Designing a minibinder against a rubrerythrin diiron-binding domain

How can a small protein grip a helical surface where leucines, alanines and phenylalanines lie among glutamates, glutamines and lysines? It must cover the nonpolar patches without leaving nearby polar groups unpartnered. This site belongs to a rubrerythrin diiron-binding domain-containing protein from Clostridia. All structures and binding effects described here are computed, not measured.

Target: MSELFSLEDIFNIMIELESMGNEHYSYMSDTTNNAKLKVLFKQLAEAELAHKELYEQFKTESISFSHEKVDKEYKAYIEVLLNQTVQFLNESRVISNFEKGFSISIQLEKDTILFLNEIRSIIEASYHEAIDKVITQEKGHLKALYEFKDKIK

Starting binder, 93 residues: QLFDFRDYSGLSAAEALERAIAAYESGDEEAFFEYFLAYLVKRGKDGDYSFVRRFRSNPSGASLDRRAQFRYFDYQDAQIEDLFDDDDDDFDQ

Structure prediction before any mutation:
């Protein structure tokens, strides 16, 4: 029998991604000597924490929902995307290189936006307003990272 | 019109949360939103997240919590945008 995503599995994936993002941005904030970058990365870490808290509420509120599931092929696709993000974050920690960490930050925002759009397409419409708010924030994060990158060139 | 944000500069994150809980319990939804927003802003500066779990485990507050979170998202977006005002000269300190 194929293994399927439950609603709880989806929320746990979203929570894990935000936790890793919070750890990454906290690390970037702690390691930079640039005052504006330190503030930027602290703000990004706080946003990731706020998203995680939202998704934890989704789990608490989803007490009597249908056990609708996504097929095995789609689960495998989502797991590949998640594993790629985990690999990039692990490389950032092993290689103490601020420029690489900055590039990982940009990729993290892109991967998060991809994940959220994929999840939005398969999750109940009642979650869409909140997910759209998060997507808007992540796009703003990506824009801010590129704008700062342009200033340091 | 934008909401009228009170001056909470003298409150700790814990004090703001206590006032938000009191406002919620008395049915003063606007005061709840203002104090809870202040709590969210200050917890990031104070690093004190201990009270969040207690309020969050109260299901009757979940709907108001969601609306305050959206206001907090808007605040966070504005803070990031402020980093990119034209102030390169100020950076050179």
């Amino acid at each position: 029998m194929s293994e399927l995503f439950s609603l709880e599995d989806i929320f746990n994936i979203m929570i894990e991604l935000e936790s890793m993002g919070n750890e990454h941005y906290s690390y970037m904030s702690d390691t930079t000597n640039n005052a504006k970058l330190k503030v930027l990365f602290k703000q990004l870490a706080e946003a990731e924490l706020a998203h995680k808290e939202l998704y934890e509420q989704f789990k608490t509120e989803s007490i009597s929902f249908s056990h609708e599931k996504v097929d095995k092929e789609y689960k495998a696709y989502i797991e590949v995307l998640l594993n790629q993000t985990v690999q990039f974050l692990n490389e950032s920690r092993v290689i103490s290189n601020f420029e690489k960490g900055f590039s990982i930050s940009i990729q993290l925002e892109k991967d998060t936006i991809l994940f959220l759009n994929e999840i939005r397409s398969i999750i109940e419409a009642s979650y869409h307003e909140a997910i759209d708010k998060v997507i808007t924030q992540e796009k703003g994060h990506l824009k801010a990272l590129y704008e700062f990158k342009d200033k340091i060139k | 019109q934008l909401f009228d944000f009170r001056d909470y500069s003298g409150l700790s994150a814990a004090e703001a949360l206590e006032r938000a809980i009191a406002a919620y319990e008395s049915g003063d939804e606007e005061a709840f939103f203002e104090y809870f927003l202040a709590y969210l802003v200050k917890r990031g500066k104070d690093g004190d997240y201990s009270f969040v779990r207690r309020f969050r485990s109260n299901p009757s507050g979940a709907s108001l919590d969601r609306r305050a979170q959206f206001r907090y998202f808007d605040y966070q977006d504005a803070q990031i945008e402020d980093l990119f005002d034209d102030d390169d000269d100020d950076f050179d300190q």

Mutations are in the binder, and each variant is compared with its parent, the best design so far.

What happens when Arg66→Met removes a charge from helix 4? Result: the variant ranks about level, and the parent stays. Methionine gives up the salt bridge to target Glu61 but still lies against Leu54 and Phe58, suggesting that nonpolar contact can suffice here.

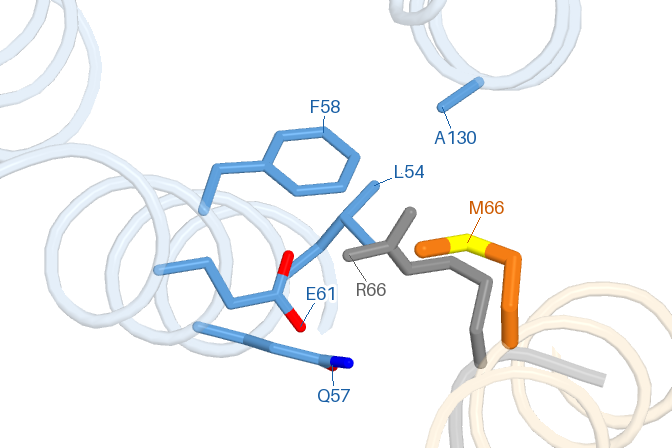
Arg66→Met near target Leu54, Phe58 and Glu61, with the old side chain gray, the new orange and the target blue. The close-ups each come from a single predicted structure, whose polar contacts are dashed; some don't hold up in repeat predictions, and the text doesn't count them.

How does helix 4 respond to Gln69→Ser, Tyr72→Gly and Asp85→Glu together? Result: the variant ranks far worse and is dropped. It cannot be placed reliably on the target. Glycine removes the ring that covered target Ala50 and may loosen the helix, but no single mutation can be blamed.

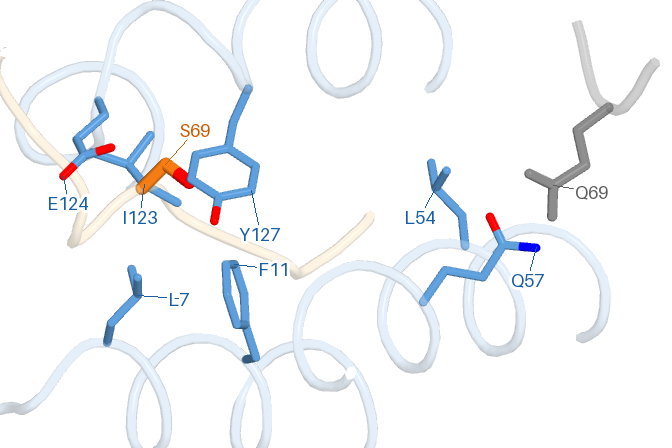
Gln69→Ser near target Leu54 and Gln57, with the variant overlaid on the parent's pose.

What does Gln76→Asn, one methylene shorter, do in helix 4? Result: it is predicted to weaken binding greatly and is rejected. The glutamine rests on target Ala47 and hydrogen-bonds to both the Glu46 backbone and Gln137. The variant has no dependable pose, plausibly because asparagine cannot reach both partners.

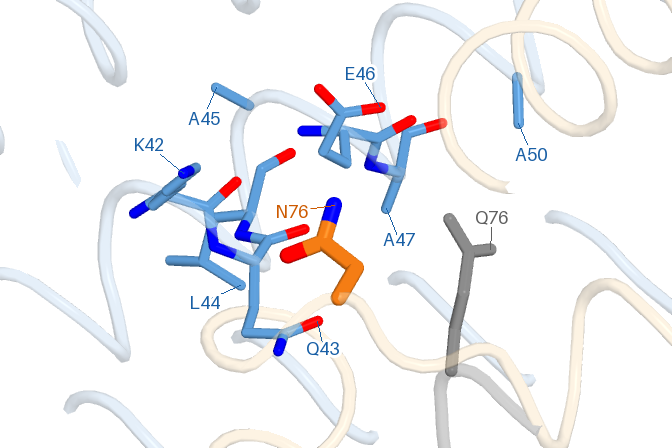
Gln76→Asn near target Glu46 and Ala47, superimposed on the parent's pose.

What comes of combining Val52→Lys in helix 3, Phe84→Pro in helix 4 and Phe91→Tyr in the tail? Result: the variant ranks far worse and is discarded. Its placement is uncertain. Phe84 covered target Ala144, Glu147 and Phe148, and proline both removes that ring and tends to break helices. It is a likely cause, though untested alone.

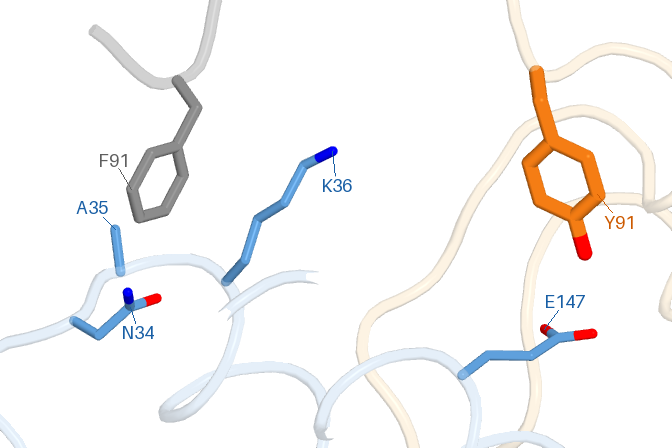
Phe91→Tyr near target Lys36 and Glu147, with the variant set on the parent's pose.

How does Gln69→Met fare in helix 4? Result: it ranks better and becomes the parent. Glutamine only grazed target Glu53, Leu54 and Gln57, whereas methionine settles against Ala50. A flexible nonpolar chain probably suits this patch, enough to offset losses elsewhere, including binder Asp74's salt bridge to target Lys133.

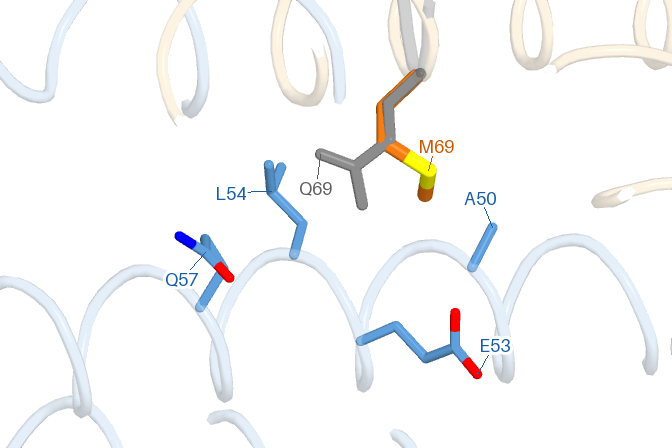
Gln69→Met among target Ala50, Glu53, Leu54 and Gln57.

What if Arg43→Glu in a loop accompanies Phe70→Tyr and Tyr72→Phe in helix 4? Result: binding is predicted to weaken, so the parent stands. Both rings keep their packing, and Tyr70 adds a hydrogen bond to the backbone of target Ala130. Position 43, however, loses its salt bridge to target Glu53. Charge repulsion is a reasonable suspect, although its effect is not isolated.

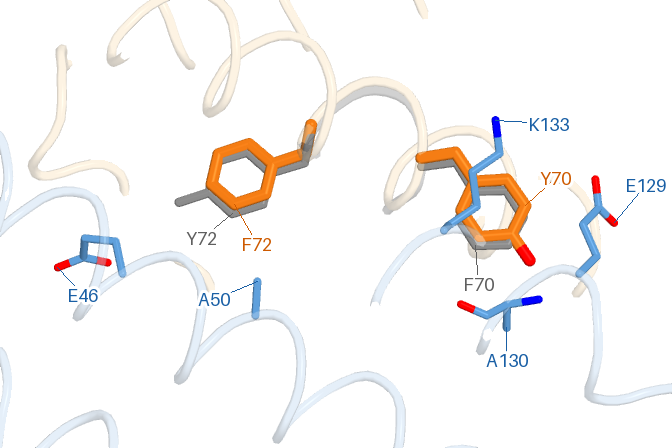
Phe70→Tyr and Tyr72→Phe near target Ala50, Glu129, Ala130 and Lys133.

And what of Tyr72→Glu alone? Result: the variant ranks far worse and is set aside. No trustworthy pose emerges. The ring over target Ala50 gives way to an acid near target Glu46, so lost packing and repulsion may both contribute.

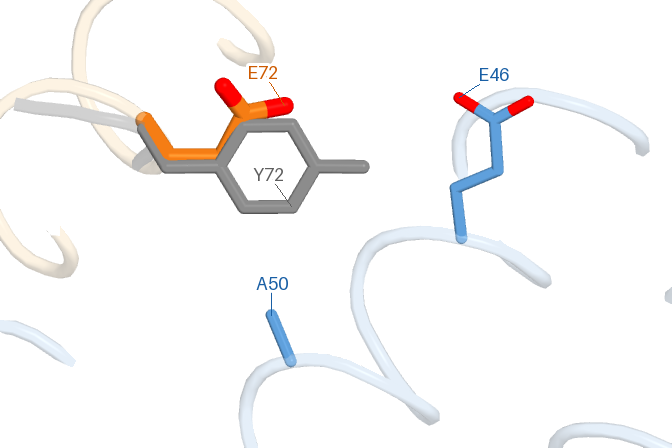
Tyr72→Glu beside target Glu46 and Ala50.

What does Asp65→Tyr do in helix 4? Result: it is predicted to strengthen binding and is carried forward. Aspartate hardly reached target Gln57, while tyrosine leans on it and hydrogen-bonds to Glu53. Extra reach and one less negative charge beside an acidic surface probably both help.

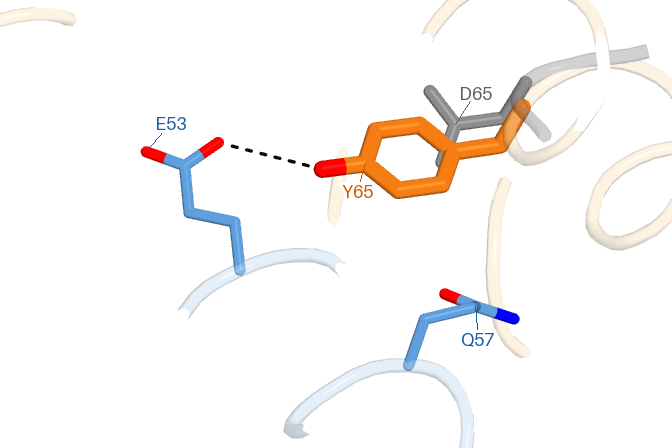
Asp65→Tyr beside target Glu53 and Gln57.

How do Tyr49→Phe and Arg56→Ser in helix 3 combine with Gln79→Arg in helix 4? Result: the ranking is essentially unchanged, and none is adopted. Phe49 gains packing on target Leu49, Lys52 and Glu53, and Arg79 on Gln43. Ser56 touches target Thr60 but loses arginine's hydrogen bonds to Gln57. Gains and losses may cancel.

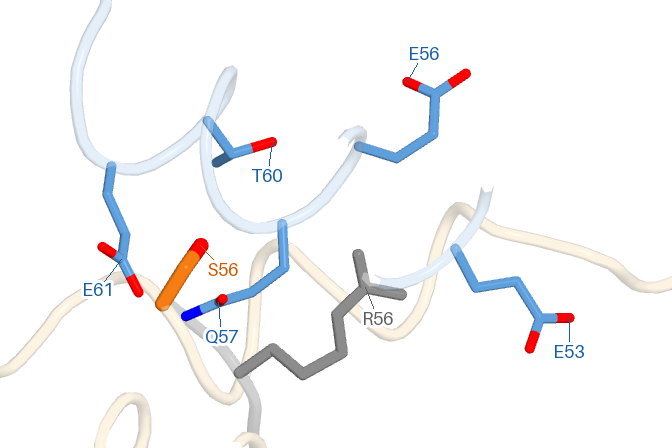
Arg56→Ser near target Gln57 and Thr60.

What follows when Arg56→Ser comes with the loop mutations Asp46→Pro and Gly47→Ile? Result: the variant ranks better, and all three enter the parent. Neither loop position made steady contact before. Now Pro46 rests on target Leu49, while Ile47 lies against Glu53 and forms a backbone hydrogen bond with it. Ser56 hydrogen-bonds to target Gln57 and touches Thr60, and binder Arg43 gains a salt bridge to target Glu46. A stiffer loop may underlie this, but the credit belongs to the group.

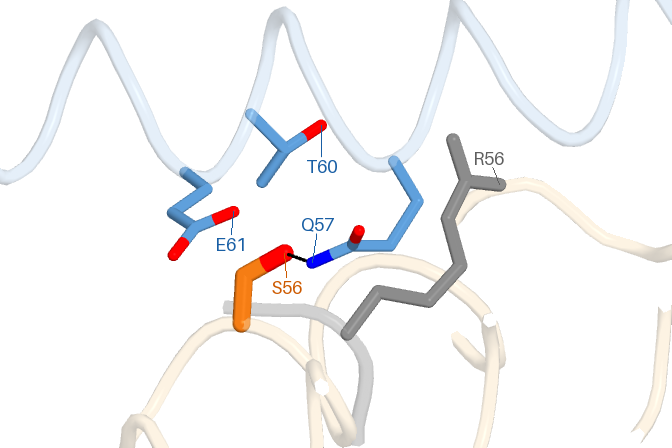
Arg56→Ser near target Gln57, Thr60 and Glu61, with the old binder overlaid on the new pose.

What does Tyr49→Phe do by itself in this parent? Result: predicted binding holds steady, and tyrosine stays. A hydrogen bond to target Thr60 becomes packing against the same residue, so the hydroxyl seems dispensable.

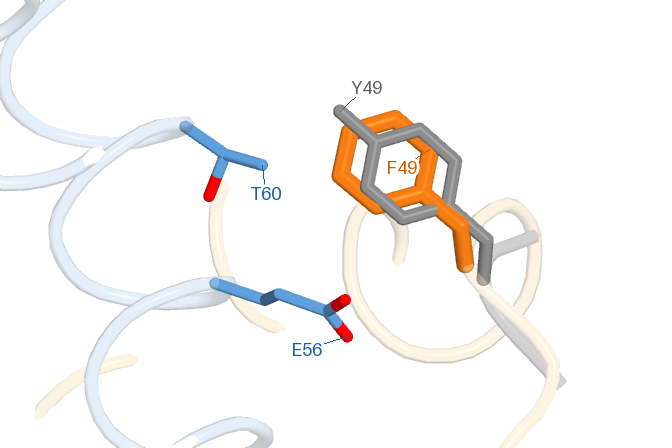
Tyr49→Phe near target Glu56 and Thr60.

What about Asp92→Ala in the tail? Result: it ranks about the same and is not kept. Neither side chain holds on to the target. Binder Asp87 and Asp90 gain contacts with target Lys36, with no evident benefit.

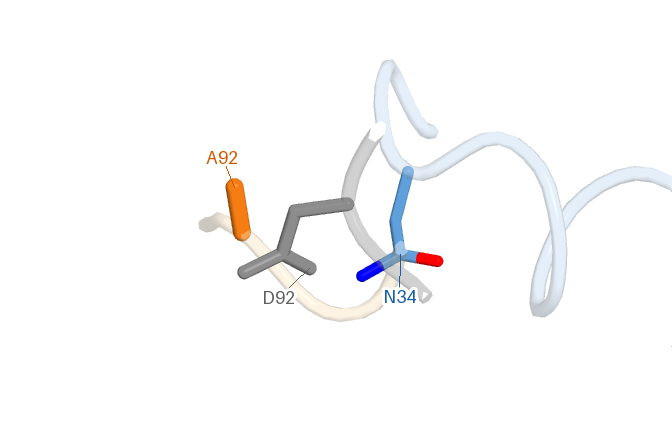
Asp92→Ala near target Asn34, with the old binder superimposed on the new pose.

How does the loop respond to Pro46→Asn? Result: the variant ranks worse, so proline remains. Contact with target Leu49 disappears, along with binder Arg43's salt bridge to target Glu46 and Ile47's backbone hydrogen bond to target Glu53. Proline apparently both packs and positions its neighbours, which neither asparagine nor the original aspartate seems to do.

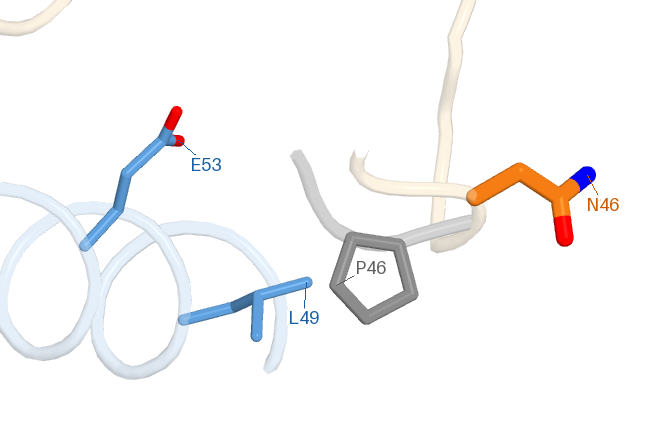
Pro46→Asn beside target Leu49 and Glu53.

What does Gln79→Arg contribute alone? Result: there is no clear predicted change, and the parent is retained. Both side chains merely brush target Gln43. Contacts added elsewhere, including a salt bridge from binder Asp87 to target Lys151, bring no apparent advantage.

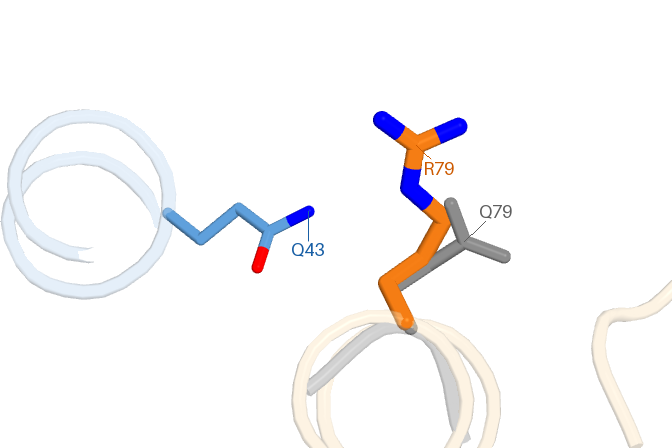
Gln79→Arg beside target Gln43.

How does helix 4 take Ala62→Gln, Ile80→Leu and Phe84→Leu? Result: the variant ranks on a par with the parent, which stays. Gln62 meets target Glu61, and Leu80 shifts its packing from Gln43 to His141 and Ala144. Leu84 covers the same target residues as phenylalanine, suggesting that nonpolar bulk matters more here than aromaticity.

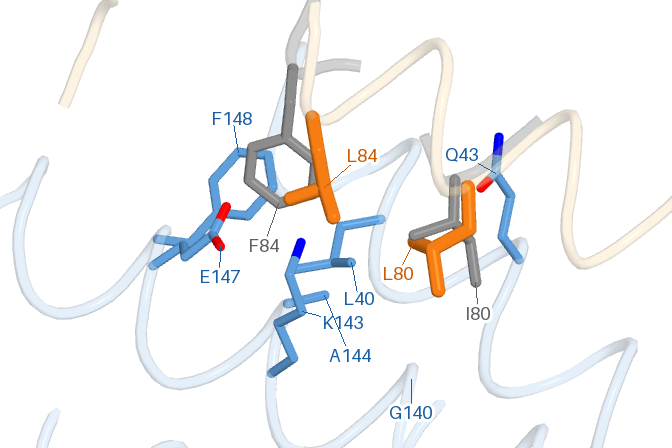
Ile80→Leu and Phe84→Leu near target Gln43, Ala144, Glu147 and Phe148.

The best design carries Asp46→Pro, Gly47→Ile, Arg56→Ser, Asp65→Tyr and Gln69→Met. It ranks far better than the start, and its interface is predicted with confidence.

Final binder: QLFDFRDYSGLSAAEALERAIAAYESGDEEAFFEYFLAYLVKRGKPIDYSFVRRFSSNPSGASLYRRAMFRYFDYQDAQIEDLFDDDDDDFDQ

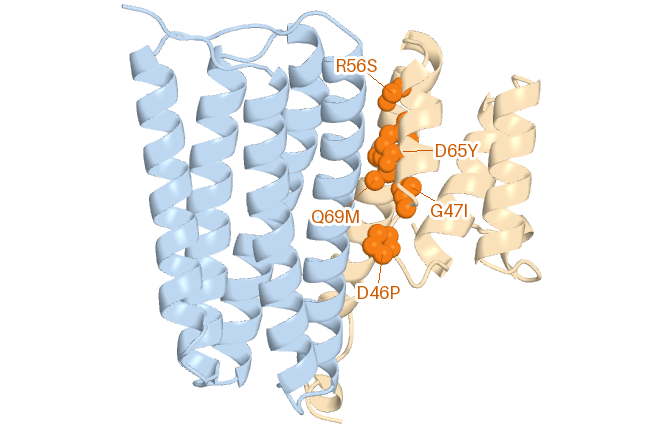
The final complex, with the target pale blue, the binder pale orange and the changed side chains as orange spheres.

The predictions favor a binder whose helix 4 covers the target's nonpolar patches. They favor methionine at 69 and a ring at 72 over target Ala50, full-length glutamine at 76 linking target Glu46 and Gln137, and nonpolar bulk at 84 against target Phe148. Binder Phe70 and Phe73 also pack against the target, though Phe73 was never varied.

Along the polar edge, the predictions favor tyrosine at 65 beside target Glu53 and Gln57, and proline at 46 on target Leu49. Ile47 and Ser56 are supported only as part of a group, and Arg43 pairs with target Glu46 and Glu53. Binder positions 49, 66, 79 and 92 tolerate the replacements tried. The changes to avoid are shortening Gln76, replacing Pro46 with asparagine and putting an acid at 72, and less certainly an acid at 43 or a helix breaker at 72 or 84.